Designing a minibinder against the sheet edge of a KTSC domain

The edge of a β-sheet poses a double chemical problem. Its free backbone groups must trade water for well-aligned hydrogen bonds with a partner, while the side chains beside them must find a surface of matching shape and polarity. The site considered here, on a KTSC domain-containing protein from Levilactobacillus, combines such an edge with a largely nonpolar sheet face bordered by charged residues.

The target sequence is: MPLTIINSEVVAAVSYAEGCGLLEVRLKNGQVRVYCNVTEKTLLEFLDADDVDYFYDDVLCHHSYIVIE

The starting design, a minibinder of 83 residues, is: MPSFEDYFKSEEEFKAFLERLKEELSGKYEVEDMRLSEDGNIILYFKGPDGSVKVLRVHRLPKSREALFTFLVNVLEFLASRQ

The binder pairs its third strand with the target's C-terminal strand and lays its second helix across the sheet face. Each variant is made from, and compared with, the best design so far, called the parent. All structures and binding effects described here are computed, and none is measured.

The first mutation is H59F, in the binder's third strand, where histidine pairs its backbone with target Y65 and rests against Y65 and V67. The variant's predicted affinity appears to be about that of the parent, which is retained. Phenylalanine makes the same contacts, suggesting that either ring can serve.

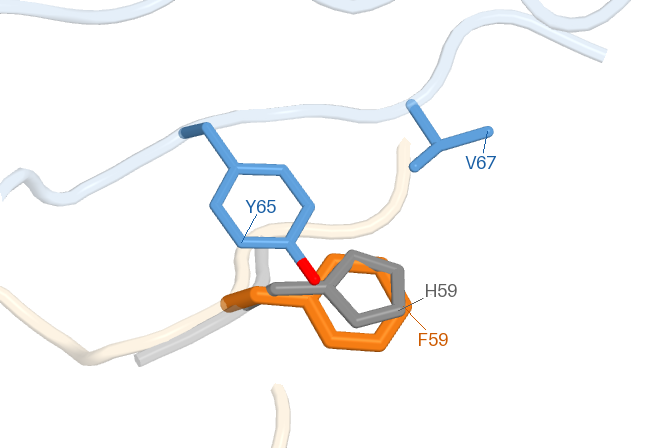
H59F is shown with target Y65 and V67, the old side chain in gray, the new one in orange and the target's residues in blue. In every panel, a dashed line is a polar contact in that particular model; the text counts only contacts that most of the models share.

L56F enlarges a leucine on the same strand that lies against target I66. It is expected to leave binding essentially as is, and is not adopted. The ring reaches target I68 as well as I66, but this added contact brings no evident benefit.

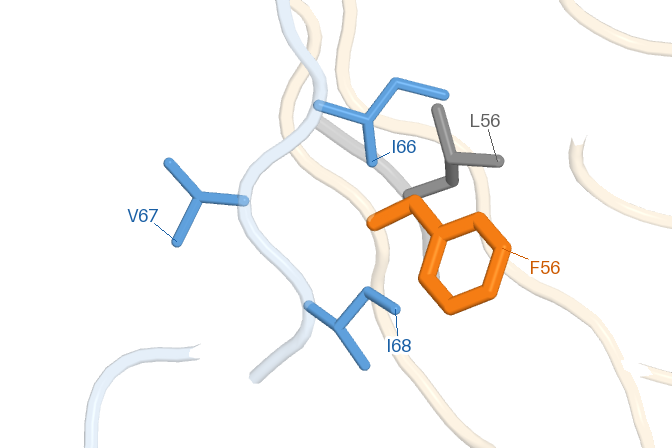
L56F is shown with target I66, V67 and I68.

R57V replaces the neighbouring arginine, whose backbone hydrogen-bonds to that of target V67. Modelled binding resembles that of the parent, so arginine stays. Valine only grazes target Y65, I66 and V67, and the backbone bond is no longer seen. Its preference for strand conformations may offset that loss.

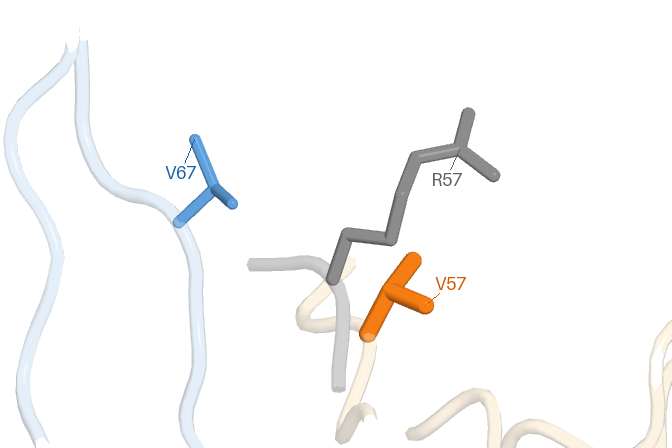
R57V is shown with target V67.

In the binder's second helix, F78M replaces a ring that sits on target A17 and L22. Its computed effect is to boost binding, and the variant becomes the parent. Methionine contacts target L22 and V34. Elsewhere, binder V55 gains a backbone hydrogen bond and packing with target E69, and binder L56 reaches target I68. The flexible side chain may let the binder settle so that the strand pairing extends.

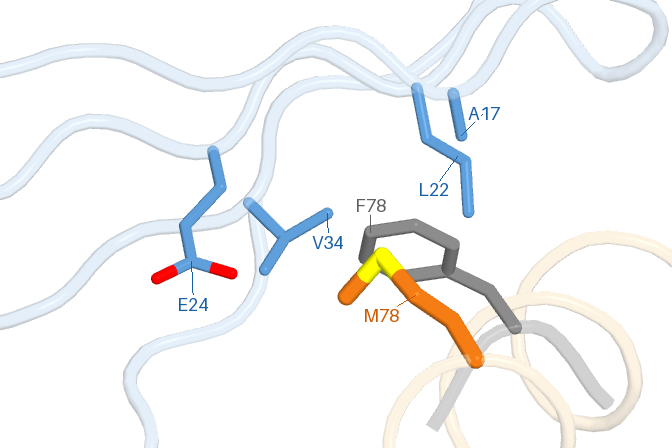
F78M is shown with target A17, L22, E24 and V34.

V58T exchanges a methyl for a hydroxyl on a binder strand residue that touches target I66. Predicted affinity is lower than the parent's, and valine is kept. Threonine still meets I66, but binder R60 loses its hydrogen bond to the backbone of target L60. Since the shape hardly changes, the likely cost is a polar group held against a nonpolar neighbour.

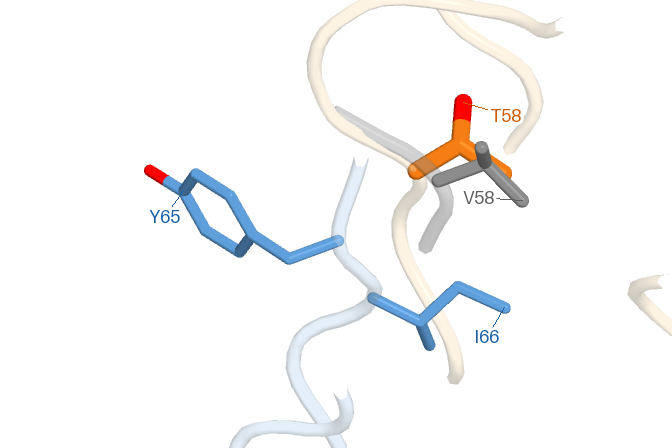
V58T is shown with target Y65 and I66.

R57T removes an arginine that, in the present parent, forms a salt bridge with target E69 besides pairing with target V67. The mutation is expected to improve binding and is carried forward. Threonine keeps the backbone bond, although the salt bridge disappears, as does the contact of binder L56 with target I68. A β-branched residue may steady the strand, but valine gave no gain in the earlier parent, so threonine's polarity or the changed background probably matters too.

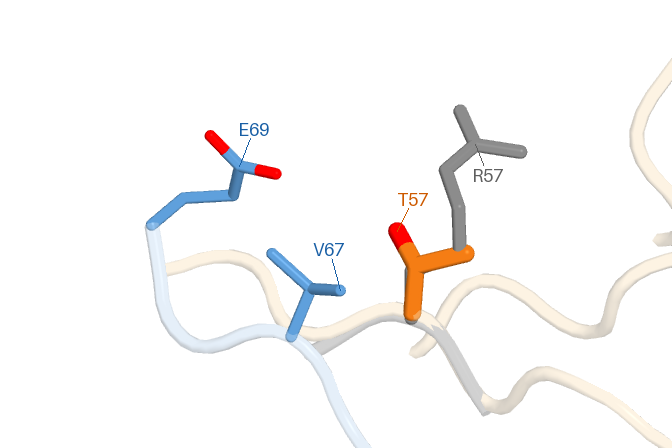
R57T is shown with target V67 and E69.

F71Y/L79M/R82K alters the second helix at three places. Binder F71 covers target L22, Y35, C36, S64, Y65 and I66, binder L79 touches target I68, and binder R82 forms a salt bridge with target E24 near the like-charged target R26. Computed binding is close to that of the parent, which stands. Tyrosine shifts to target C36, N37 and S64, methionine keeps the I68 contact, and lysine keeps the salt bridge without the close approach to R26. Binder P62 loses contact with target S64. Gains and losses may cancel, but they cannot be separated here.

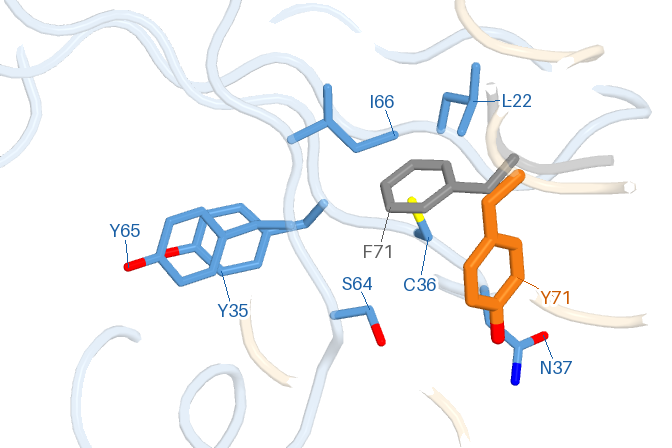
F71Y is shown with target L22, Y35, C36, N37, S64, Y65 and I66.

R60H lies in the loop after the binder's third strand. The arginine hydrogen-bonds to the backbone of target L60, C61 and H63, leans on C61, H63 and Y65, and bonds through its own backbone to target S64. The mutation basically leaves predicted binding as it was, and is set aside. Histidine retains the bonds to C61, H63 and S64 and the packing on Y65, which apparently suffice.

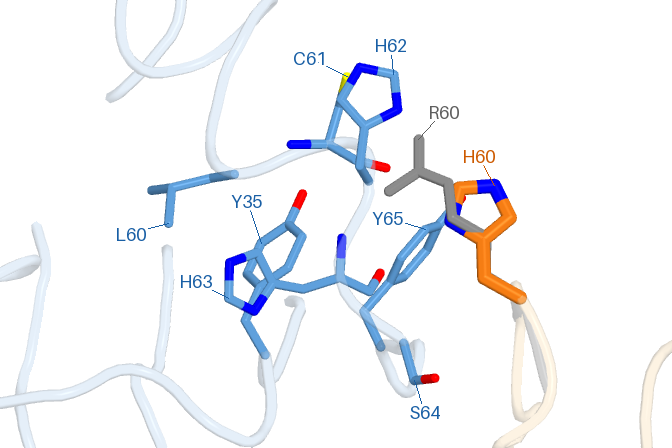
R60H is shown with target Y35 and the stretch from L60 to Y65.

R82I removes the binder charge that pairs with target E24 and lies near target R26. The variant's modelled affinity falls below the parent's, so arginine remains. Isoleucine hardly reaches E24, suggesting that the salt bridge is worth more than any relief from repulsion by R26.

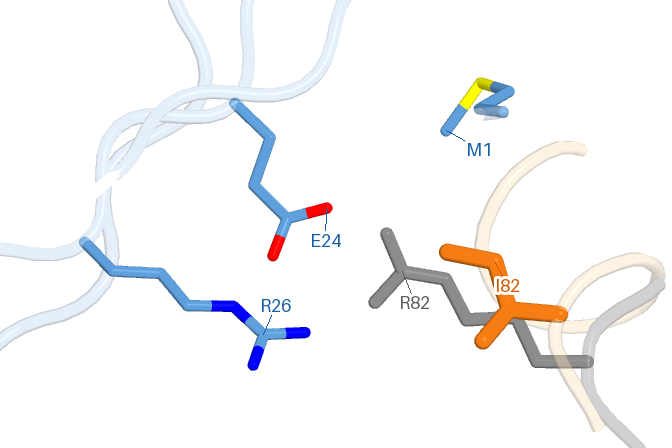
R82I is shown with target M1, E24 and R26.

V75T introduces a hydroxyl into the second helix, where valine meets target L22, V34 and I66. It is expected to strengthen binding, and this variant becomes the parent. Threonine keeps V34 and I66 but leaves L22, while binder M78 gains contact with target A17 and binder R82 a hydrogen bond to target S15. Threonine's own contacts do not explain the gain, which may come from a small adjustment of the helix.

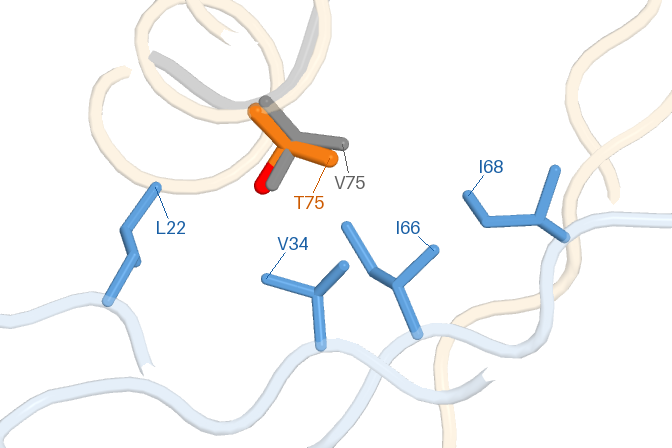
V75T is shown with target L22, V34, I66 and I68.

F71Y, now made alone, modifies a ring that lies among target L22, V34, Y35, C36, S64, Y65 and I66. Predicted binding trails that of the parent, and the mutation is dropped. Tyrosine hydrogen-bonds to the backbone of V34, S64 and I66 but loses packing on V34 and Y35, and binder P62 again parts from target S64. The new bonds probably fail to repay the burial of a hydroxyl and the disturbed packing. In the earlier combination, the accompanying mutations or the different parent may have masked this cost.

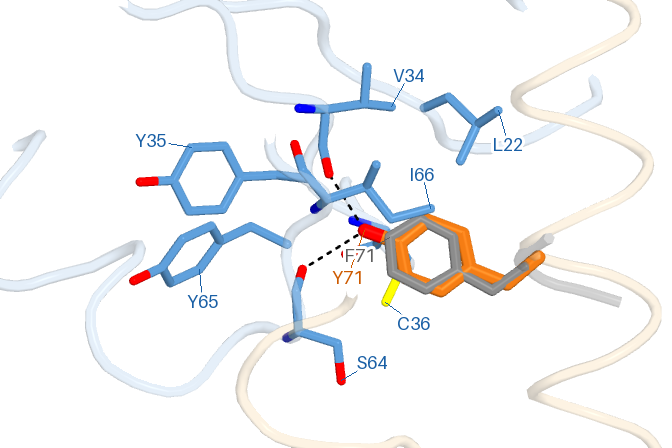
F71Y is shown with target L22, V34, Y35, C36, S64, Y65 and I66.

F71V puts a much smaller side chain in place of that same broadly engaged ring. Its computed effect is to reduce binding, and phenylalanine is kept. Valine reaches only target C36 and I66, so nonpolar character without sufficient size seems inadequate here.

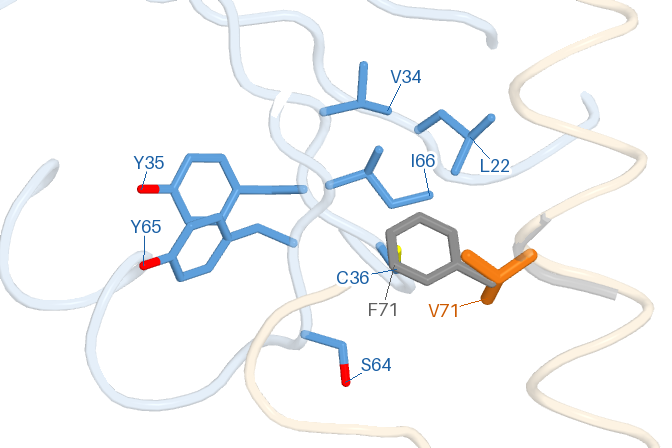
F71V is shown with target L22, V34, Y35, C36, S64, Y65 and I66.

M1N/K54R/V55T changes the binder's N-terminus and third strand. Binder M1 and K54 have no lasting contact with the target, whereas V55 lies against target E69 and pairs with its backbone. Predicted affinity is higher than the parent's, and all three mutations are carried forward. Binder N1 remains unengaged, R54 brushes target I68 and E69, and T55 keeps the backbone bond but not the packing. A more polar surface may suit the target's acidic terminus, but no single mutation can be credited.

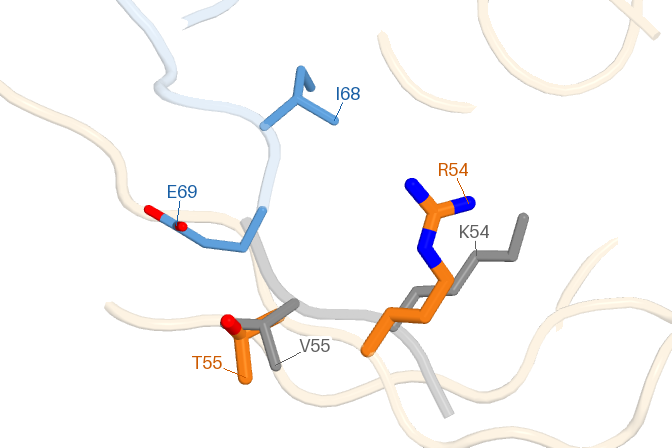
V55T and K54R are shown with target I68 and E69.

E12K reverses a charge in the binder's first helix, at a position with no persistent target contact. It is expected to make little difference to binding and is not retained. Lysine likewise stays clear of the target, which probably accounts for the result.

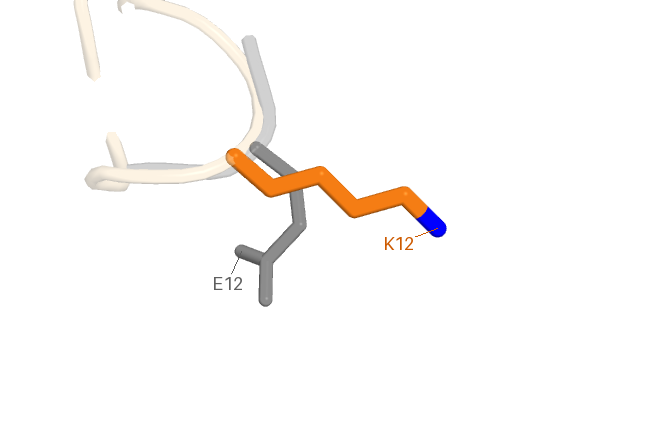
E12K is shown with no target residue near enough to draw.

V58E/M78I/L79A changes binder V58, which rests on target I66, binder M78, which spans target A17, L22 and V34, and binder L79, now only skimming target I68. Modelled binding falls far behind that of the parent, and the variant is discarded. No reliable bound arrangement emerges, so new contacts cannot be described. A charge beside I66 is a plausible cause, consistent with V58T, but a β-branched residue at 78 or the shortened side chain at 79 could also contribute.

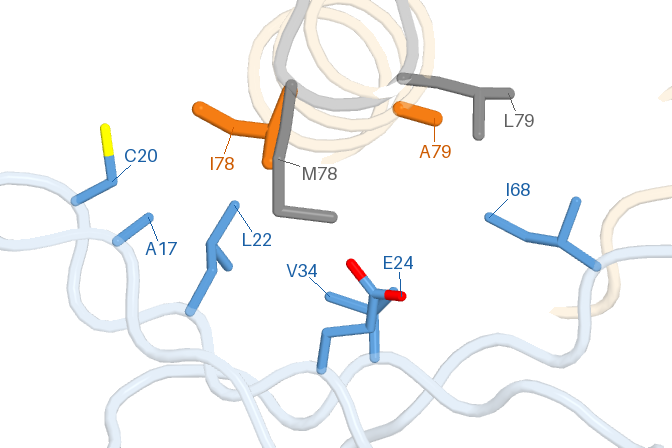
M78I and L79A are shown with target A17, C20, L22, E24, V34 and I68.

D33G removes a side chain in the binder's first strand that has no regular contact with the target. It basically leaves computed binding unchanged, and the parent is kept. Glycine makes no stable contact either, as befits a position outside the interface.

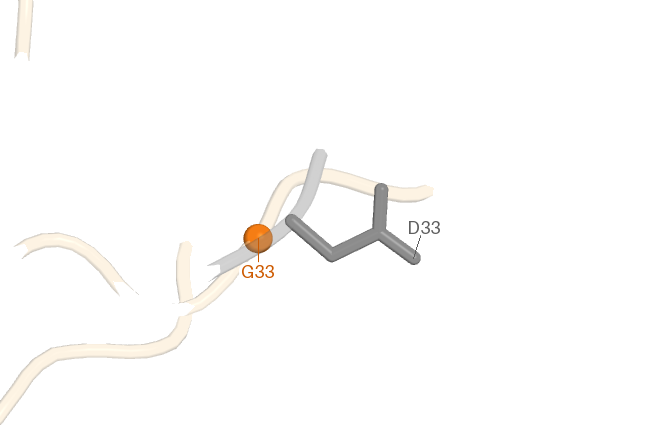
D33G is shown with no target residue within drawing distance.

The best design overall carries M1N/K54R/V55T/R57T/V75T/F78M. It is predicted to bind far better than the starting design, and its interface is modelled with confidence. Its sequence is: NPSFEDYFKSEEEFKAFLERLKEELSGKYEVEDMRLSEDGNIILYFKGPDGSVRTLTVHRLPKSREALFTFLVNTLEMLASRQ

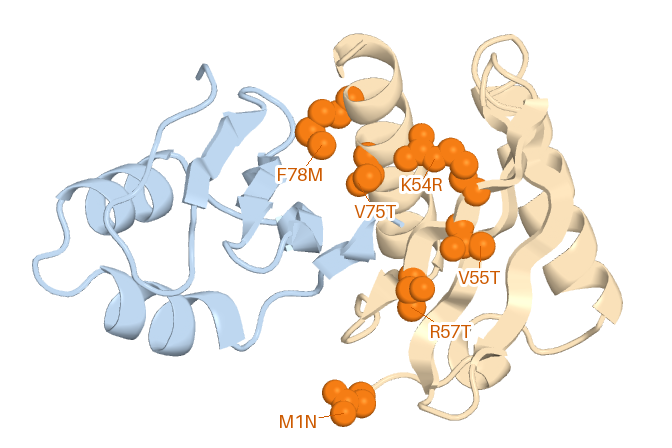
The whole final complex is shown with the target in pale blue, the binder in pale orange and the side chains that differ from the start as orange spheres.

The predictions favor a binder whose strand pairs through the backbone at positions 55, 57 and 59 with target E69, V67 and Y65. Threonine suits binder position 57 and, as part of a combined change, 55, while either histidine or phenylalanine serves at 59. Binder positions 56 and 58 meet target I66 with nonpolar side chains, leucine or phenylalanine at the former and valine at the latter. In the following loop, arginine or histidine at 60 supplies hydrogen bonds to the target backbone.

On the binder's helix, the predictions favor phenylalanine at 71 to cover the broad patch around target V34, C36 and I66, threonine at 75, a flexible methionine at 78 over target A17, L22 and V34, and a positive charge at 82 to pair with target E24. They argue against polarity at binder position 58, a small side chain or a lone change to tyrosine at 71, and a nonpolar replacement at 82. Polarity has to be judged position by position, since the same exchange of valine for threonine weakens predicted binding at 58 and strengthens it at 75.